Interviewer: The target is ferredoxin from Methanoregula sp.

Target sequence: MKVTIDRMQCVSCGSCWDTCPILFVQNAEDSFSEIVPEYQEKGDPATSIILPDTIDCARDAADLCPAAIITIVE

Starting minibinder sequence: SMDEMKARKLLKAFNKHLEKYKKAIAAPGKTSPRKIEIIKMLLRNTLKQLEKYENIEEFRKEIEEAKEIVKQL

Predicted starting complex, target first:
């Protein structure tokens, strides 16, 4: 499972990092959601590496994002 | 202003979470109890952020309504 964020459409509501704090954090510079550095693909704040199965909260974060900017790639 | 834009975005997010909550309780068994608790948490946390803007007159009534909703969760 791999996760992407359309960060430029983020409304900074906190839903993703409240739902799945192991994967999402608010970027302090632009206030947008970002993938935590540990799981970033090549340091890209918008794209994860292939995630371990233990990070299943990403699916809820995608479903509950009010701007629908989080994509799960199977 | 920046604060007005942040408050509008937070109100829209609160209302989106509220719509999901209302749909979940209207169709028992369609949404897991765990997911319902996540939605309640999102409503509470979004209200907590909104309270920073309750002194802005434009949003005061909507934030007070949101407080009442969260009290009854």
């Amino acid at each position: 499972m791999k996760v992407t964020i359309d960060r430029m459409q983020c409304v900074s509501c906190g839903s993703c990092w409240d739902t799945c704090p192991i994967l999402f954090v608010q970027n302090a510079e632009d206030s947008f959601s970002e993938i935590v550095p540990e799981y970033q693909e090549k340091g890209d704040p918008a794209t994860s590496i292939i995630l371990p199965d233990t990070i299943d909260c990403a699916r809820d974060a995608a479903d509950l994002c009010p701007a629908a900017i989080i994509t799960i790639v199977e | 202003s920046m604060d007005e834009m942040k408050a509008r975005k937070l109100l829209k997010a609160f209302n989106k979470h509220l719509e999901k909550y209302k749909k979940a309780i209207a169709a028992p068994g369609k949404t897991s109890p765990r997911k319902i608790e996540i939605i309640k948490m999102l409503l509470r946390n979004t209200l907590k952020q909104l309270e920073k803007y309750e002194n802005i007159e434009e949003f005061r009534k909507e934030i007070e309504e949101a407080k009442e909703i969260v009290k009854q969760l």

Designer: All the structures and binding outcomes here are computed predictions, with no measurements behind them.

Interviewer: True or false: the binder mutation L42Q weakens binding to the target.

Designer: True, it is predicted to bind more weakly. L42, on the binder's second helix, rests against the target's S15 and L64. With glutamine there, the binder has no reliable placement on the target. A polar amide is probably a poor partner for the target's leucine. The starting design remains the template, meaning the best design so far, on which the next variant is built.

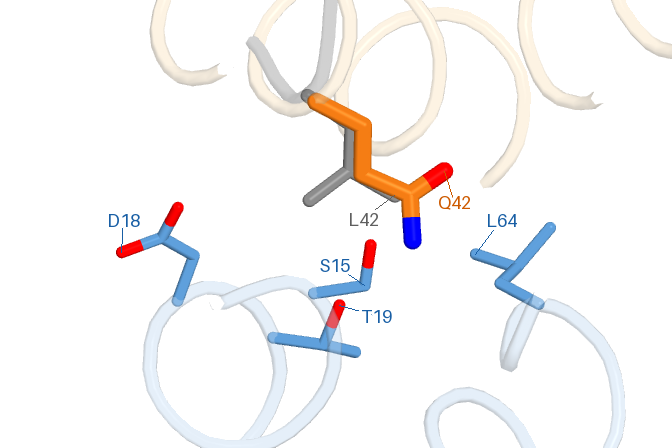
L42Q is overlaid on the earlier pose near target S15, D18, T19 and L64, with the old side chain gray, the new one orange and target residues blue. Only one of the repeated predictions is pictured each time, with dashes for its possible hydrogen bonds; the text follows the consensus of the predictions, so the two can differ.

Interviewer: Following A27S, how does the variant compare with the template?

Designer: It is predicted to bind comparably. Position 27 lies in a binder loop, where neither alanine nor serine keeps in touch with the target, so the added hydroxyl seems to matter little. The template keeps alanine.

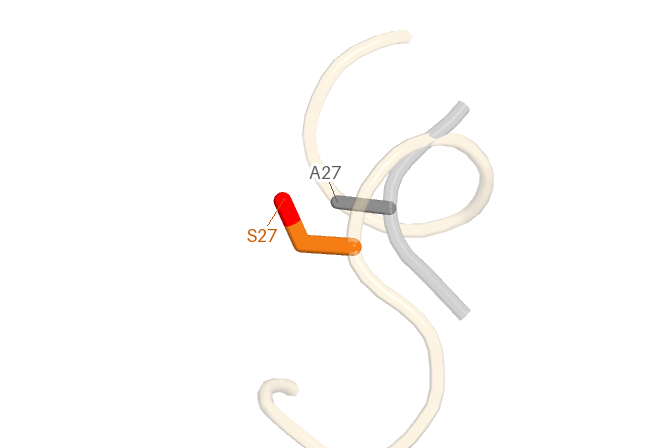
A27S is shown with no target residue close enough to draw.

Interviewer: Briefly: L42R and binding?

Designer: Impairs it severely, by prediction. Leucine's fit against target S15 and L64 gives way to an uncertain binding arrangement. Arginine is long and charged, and is probably hard to accommodate where a compact hydrocarbon sits. Leucine stays.

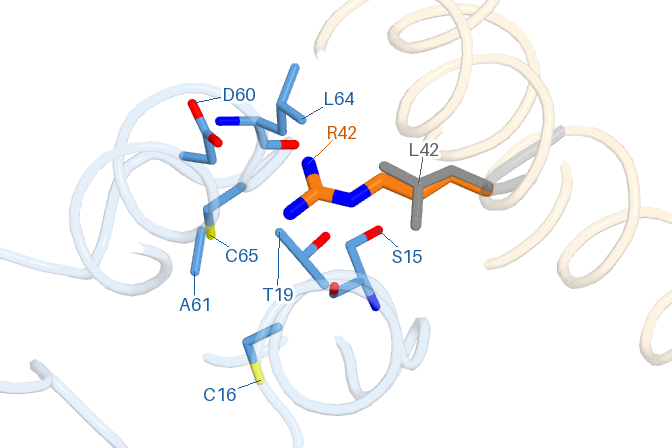
L42R is overlaid on the earlier pose, among target residues including S15, T19, D60 and L64.

Interviewer: True or false: Q49I makes this a weaker binder.

Designer: True, predicted binding weakens. Q49, on the binder's second helix, hydrogen bonds to the backbone of target C13. Isoleucine's side chain cannot make that bond, which may be why the variant has no dependable bound structure. The template keeps glutamine.

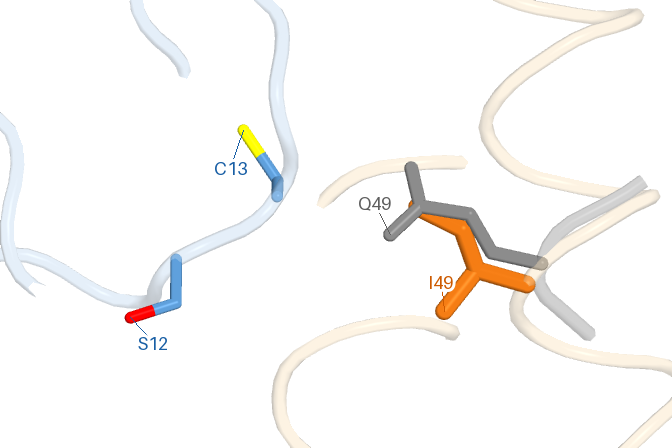
Q49I is shown beside target S12 and C13.

Interviewer: After E64L, how does binding compare with the template's?

Designer: It is predicted to be better. This is the binder's own position 64, on its third helix, and neither glutamate nor leucine has a lasting contact with the target, so the contacts don't explain the gain. Leucine might stabilize the binder's fold, but that is a guess. E64L is carried into the template.

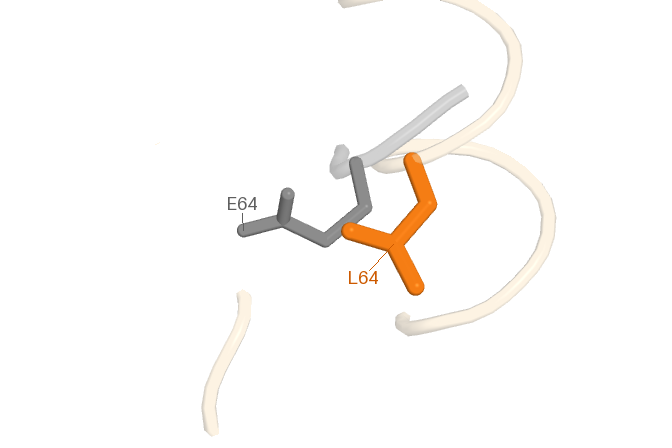
The binder's E64L is shown, with no target residue near enough to appear.

Interviewer: In short: K20R and binding?

Designer: Predicted binding falls sharply. K20, on the binder's first helix, forms a salt bridge with target D63, hydrogen bonds to that residue's backbone and lies against target L64. The arginine variant cannot be placed with confidence. Since the positive charge is preserved, the site probably depends on lysine's shape, with its small tip fitting where a broad guanidinium group does not. Lysine stays.

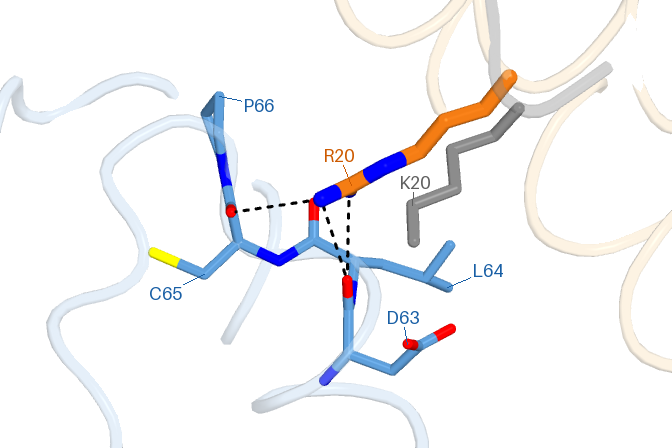
K20R is shown with target D63, L64, C65 and P66.

Interviewer: True or false: I39K loosens the binder's hold on the target.

Designer: True, the modelled hold is weaker. I39, on the binder's second helix, leans on target L64. Lysine makes no sustained contact, and the binder sits differently on the target. That suggests the hydrophobic contact helps set its orientation. The template keeps isoleucine.

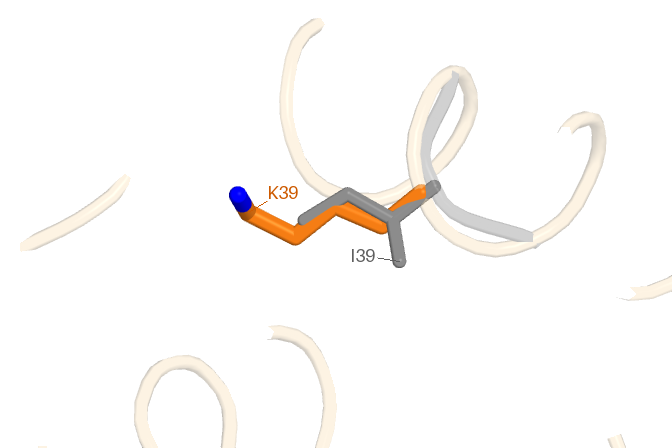
I39K is shown with the old binder overlaid on the new pose and no target residue close enough to draw.

Interviewer: Following L42F, how does the variant compare with the template?

Designer: It is expected to bind far worse. Where leucine nestles against target S15 and L64, phenylalanine yields no convincing complex. Being hydrophobic is apparently not enough at this position, and the rigid ring may be too bulky for the space. Leucine is retained.

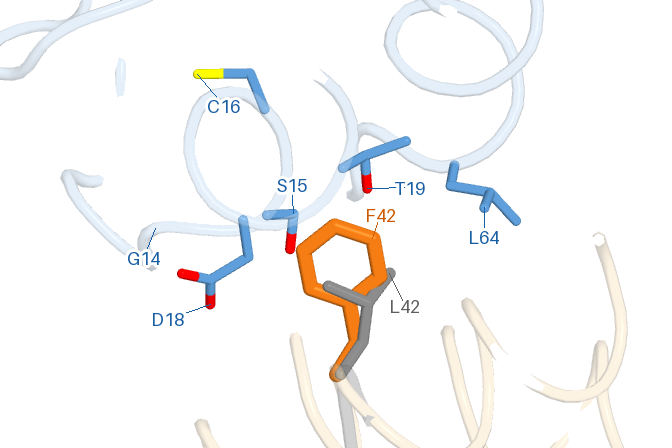
L42F is overlaid on the earlier pose, with target residues including S15, D18, T19 and L64.

Interviewer: Briefly: H17I/M41H and binding?

Designer: Greatly impairs it in the prediction. The binder's H17, on the first helix, hydrogen bonds to target S15 and touches P66, while its M41, on the second, lies against target D18. The variant has no well-defined bound position. Isoleucine gives up the hydrogen bond, and histidine replaces a flexible chain with a polar ring. Either could be responsible, and neither is kept.

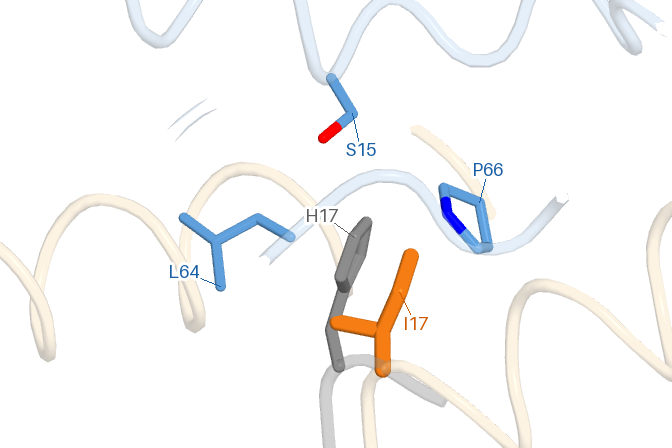
H17I is shown with target S15, L64 and P66.

Interviewer: True or false: N15G/H17F makes the binder weaker.

Designer: True, it is predicted to be much weaker, and how it would sit on the target is unclear. Both positions are on the binder's first helix. N15 has no stable target contact, but glycine tends to destabilize helices. Phenylalanine keeps a ring at 17 without histidine's ability to hydrogen bond to target S15. Both variants that replace H17 fare badly, though each carries another mutation that could share the blame. The template is unchanged.

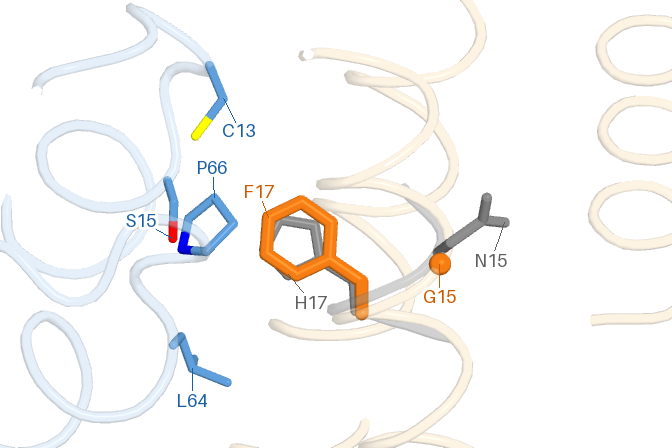
N15G/H17F is shown with target C13, S15, L64 and P66.

Interviewer: With L42H/N45R, how does the binder compare with the template?

Designer: Its computed binding is far worse. On the template's second helix, L42 meets target S15 and L64, and N45 hydrogen bonds to target D18. No trustworthy arrangement emerges for the variant. Arginine could in principle pair with that aspartate, but any such benefit fails to rescue the combination. Losing leucine is a plausible cause, given the single mutations at 42, although N45R may also hurt. Both are dropped.

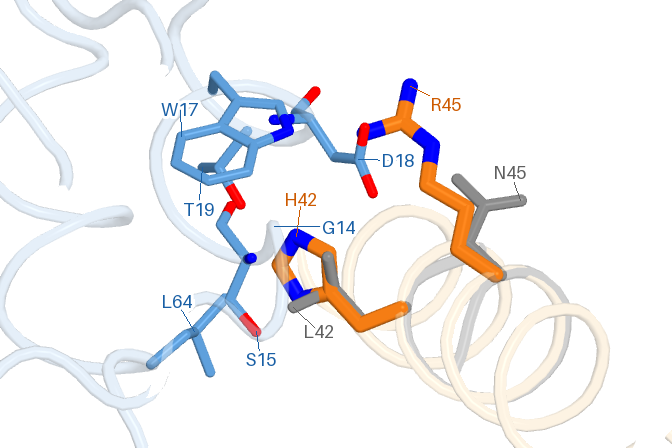
L42H/N45R is overlaid on the earlier pose near target residues including S15, W17, D18 and L64.

Interviewer: In short: K16F and binding?

Designer: Improves it greatly, by prediction. Lysine at 16, on the binder's first helix, touches only target P66, whereas phenylalanine spreads across target L64, C65 and P66. Next door, the binder's H17 loses its contact with P66 and gains a hydrogen bond to the backbone of target L64. A flat aromatic face probably covers this largely nonpolar stretch better than a charged chain does. K16F joins E64L in the template.

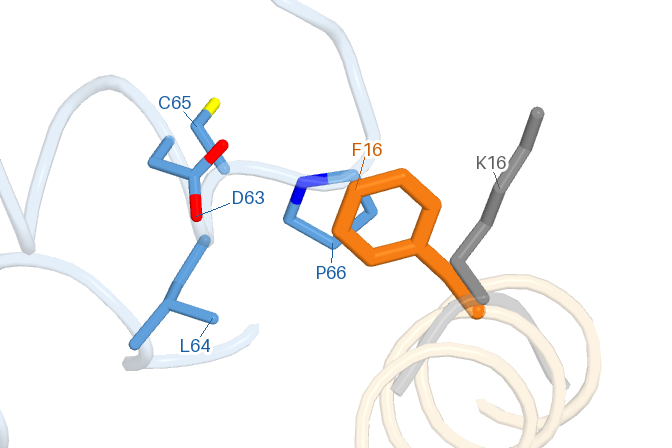
K16F is shown with target D63, L64, C65 and P66.

Interviewer: True or false: K35T/I38L weakens binding.

Designer: True, and the predicted loss is large. On the binder's second helix, K35 forms salt bridges with target D60 and D63 and lies along D60 and L64. The short, neutral threonine keeps none of this, and the binder's K20 also loses its salt bridge to D63. At 38, isoleucine touches target T19, while leucine reaches D60 and L64 as well. The lost charge pairing probably outweighs that added contact, though the mutations aren't separated here. Neither goes forward.

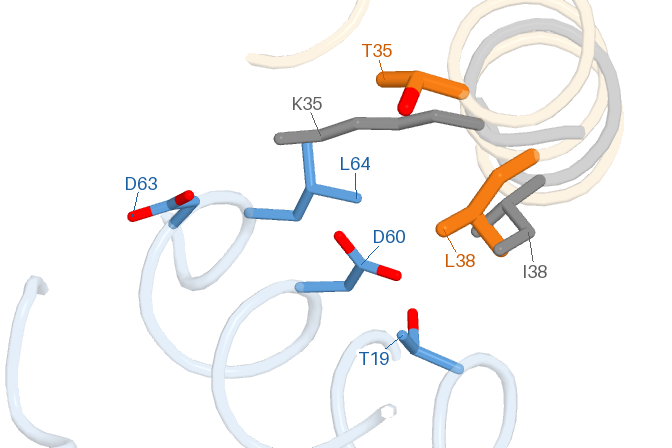
K35T/I38L is shown with target T19, D60, D63 and L64.

Interviewer: Following K6R/K12F, how does the variant compare with the template?

Designer: It is predicted to bind better. Neither lysine, both on the binder's first helix, engages the target consistently. R6 now hydrogen bonds to the backbone of target V11 and S12 and rests on S12, while the binder's F12 settles against target P66. Arginine is a versatile hydrogen bond donor, and aromatic rings pair well with proline, so either or both could supply the gain. Both enter the template.

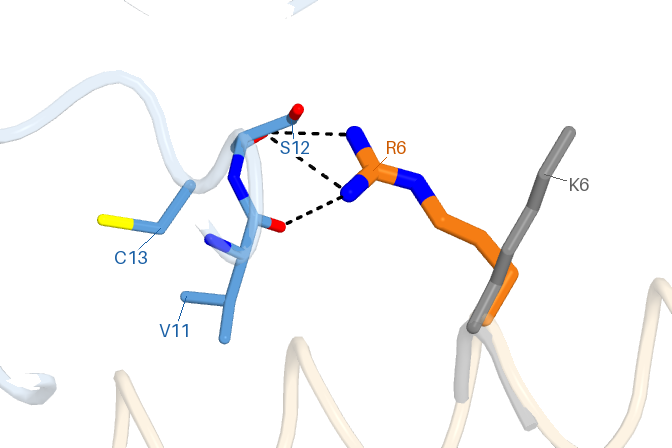
K6R is shown with target V11, S12 and C13.

Interviewer: Briefly: F12W and binding?

Designer: No clear effect is predicted. Tryptophan at the binder's position 12 keeps phenylalanine's contact with target P66 and extends to V11 and A67. Touching more of the target brings no evident advantage, perhaps because the smaller ring already covers the useful surface. The template keeps phenylalanine.

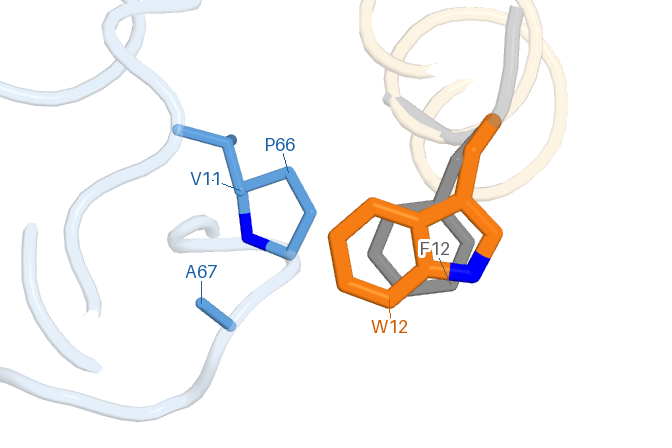
F12W is shown with target V11, P66 and A67.

Interviewer: True or false: M41V/L42K makes this a weaker binder.

Designer: True, it is expected to be far weaker. On the template's second helix, M41 contacts target D18 and L42 contacts target S15 and L64, but the variant's placement is unresolved. Lysine brings a charge to a position where the other replacements for leucine also fare poorly. Valine is shorter than methionine and less suited to a helix, so it may contribute too. Neither is adopted.

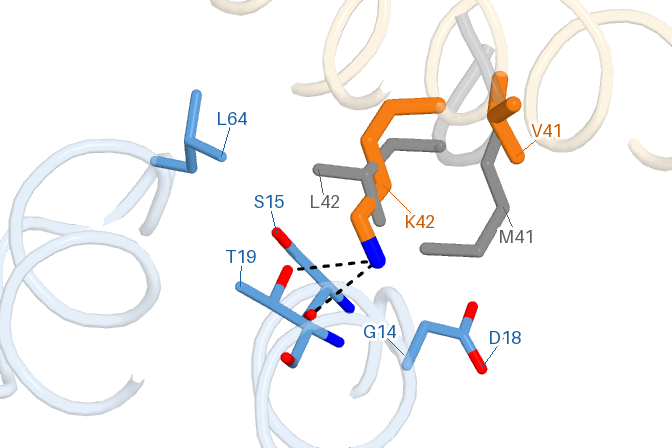
M41V/L42K is overlaid on the earlier pose with target G14, S15, D18, T19 and L64.

Interviewer: Which design comes out best overall?

Designer: The one carrying K6R/K12F/K16F/E64L. It is predicted to bind far better than the start, with a confidently modelled interface.

Its sequence is: SMDEMRARKLLFAFNFHLEKYKKAIAAPGKTSPRKIEIIKMLLRNTLKQLEKYENIEEFRKEILEAKEIVKQL

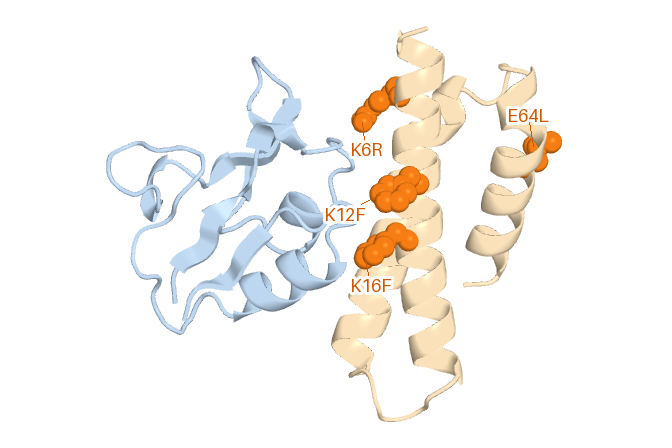
The whole final complex is shown with the target pale blue, the binder pale orange and the side chains that differ from the start as orange spheres.

Interviewer: So what does this target want from a binder?

Designer: The predictions favor nonpolar cover over the target's L64, C65 and P66, supplied by the binder's first two helices. That means phenylalanine at 16, isoleucine at 39 and leucine at 42. Position 42 looks especially selective, since polar, charged and aromatic replacements all lower predicted binding. Position 12 accepts phenylalanine or tryptophan about equally.

Around that patch, they favor matched polar partners. The binder's K20, R34 and K35 supply positive charge to the acidic pair formed by target D60 and D63, although no variant probes R34. Binder H17, N45 and Q49 hydrogen bond to target S15, D18 and the C13 backbone, respectively. Binder R6, favored together with F12, reaches the backbone of target V11 and S12. Away from the interface, leucine is preferred to glutamate at binder position 64.

The predictions argue against putting a charge at 39 or 42, trading hydrogen bonding side chains for nonpolar ones, and assuming that a similar residue will do. Even arginine for lysine at 20, or phenylalanine for leucine at 42, carries a large predicted cost.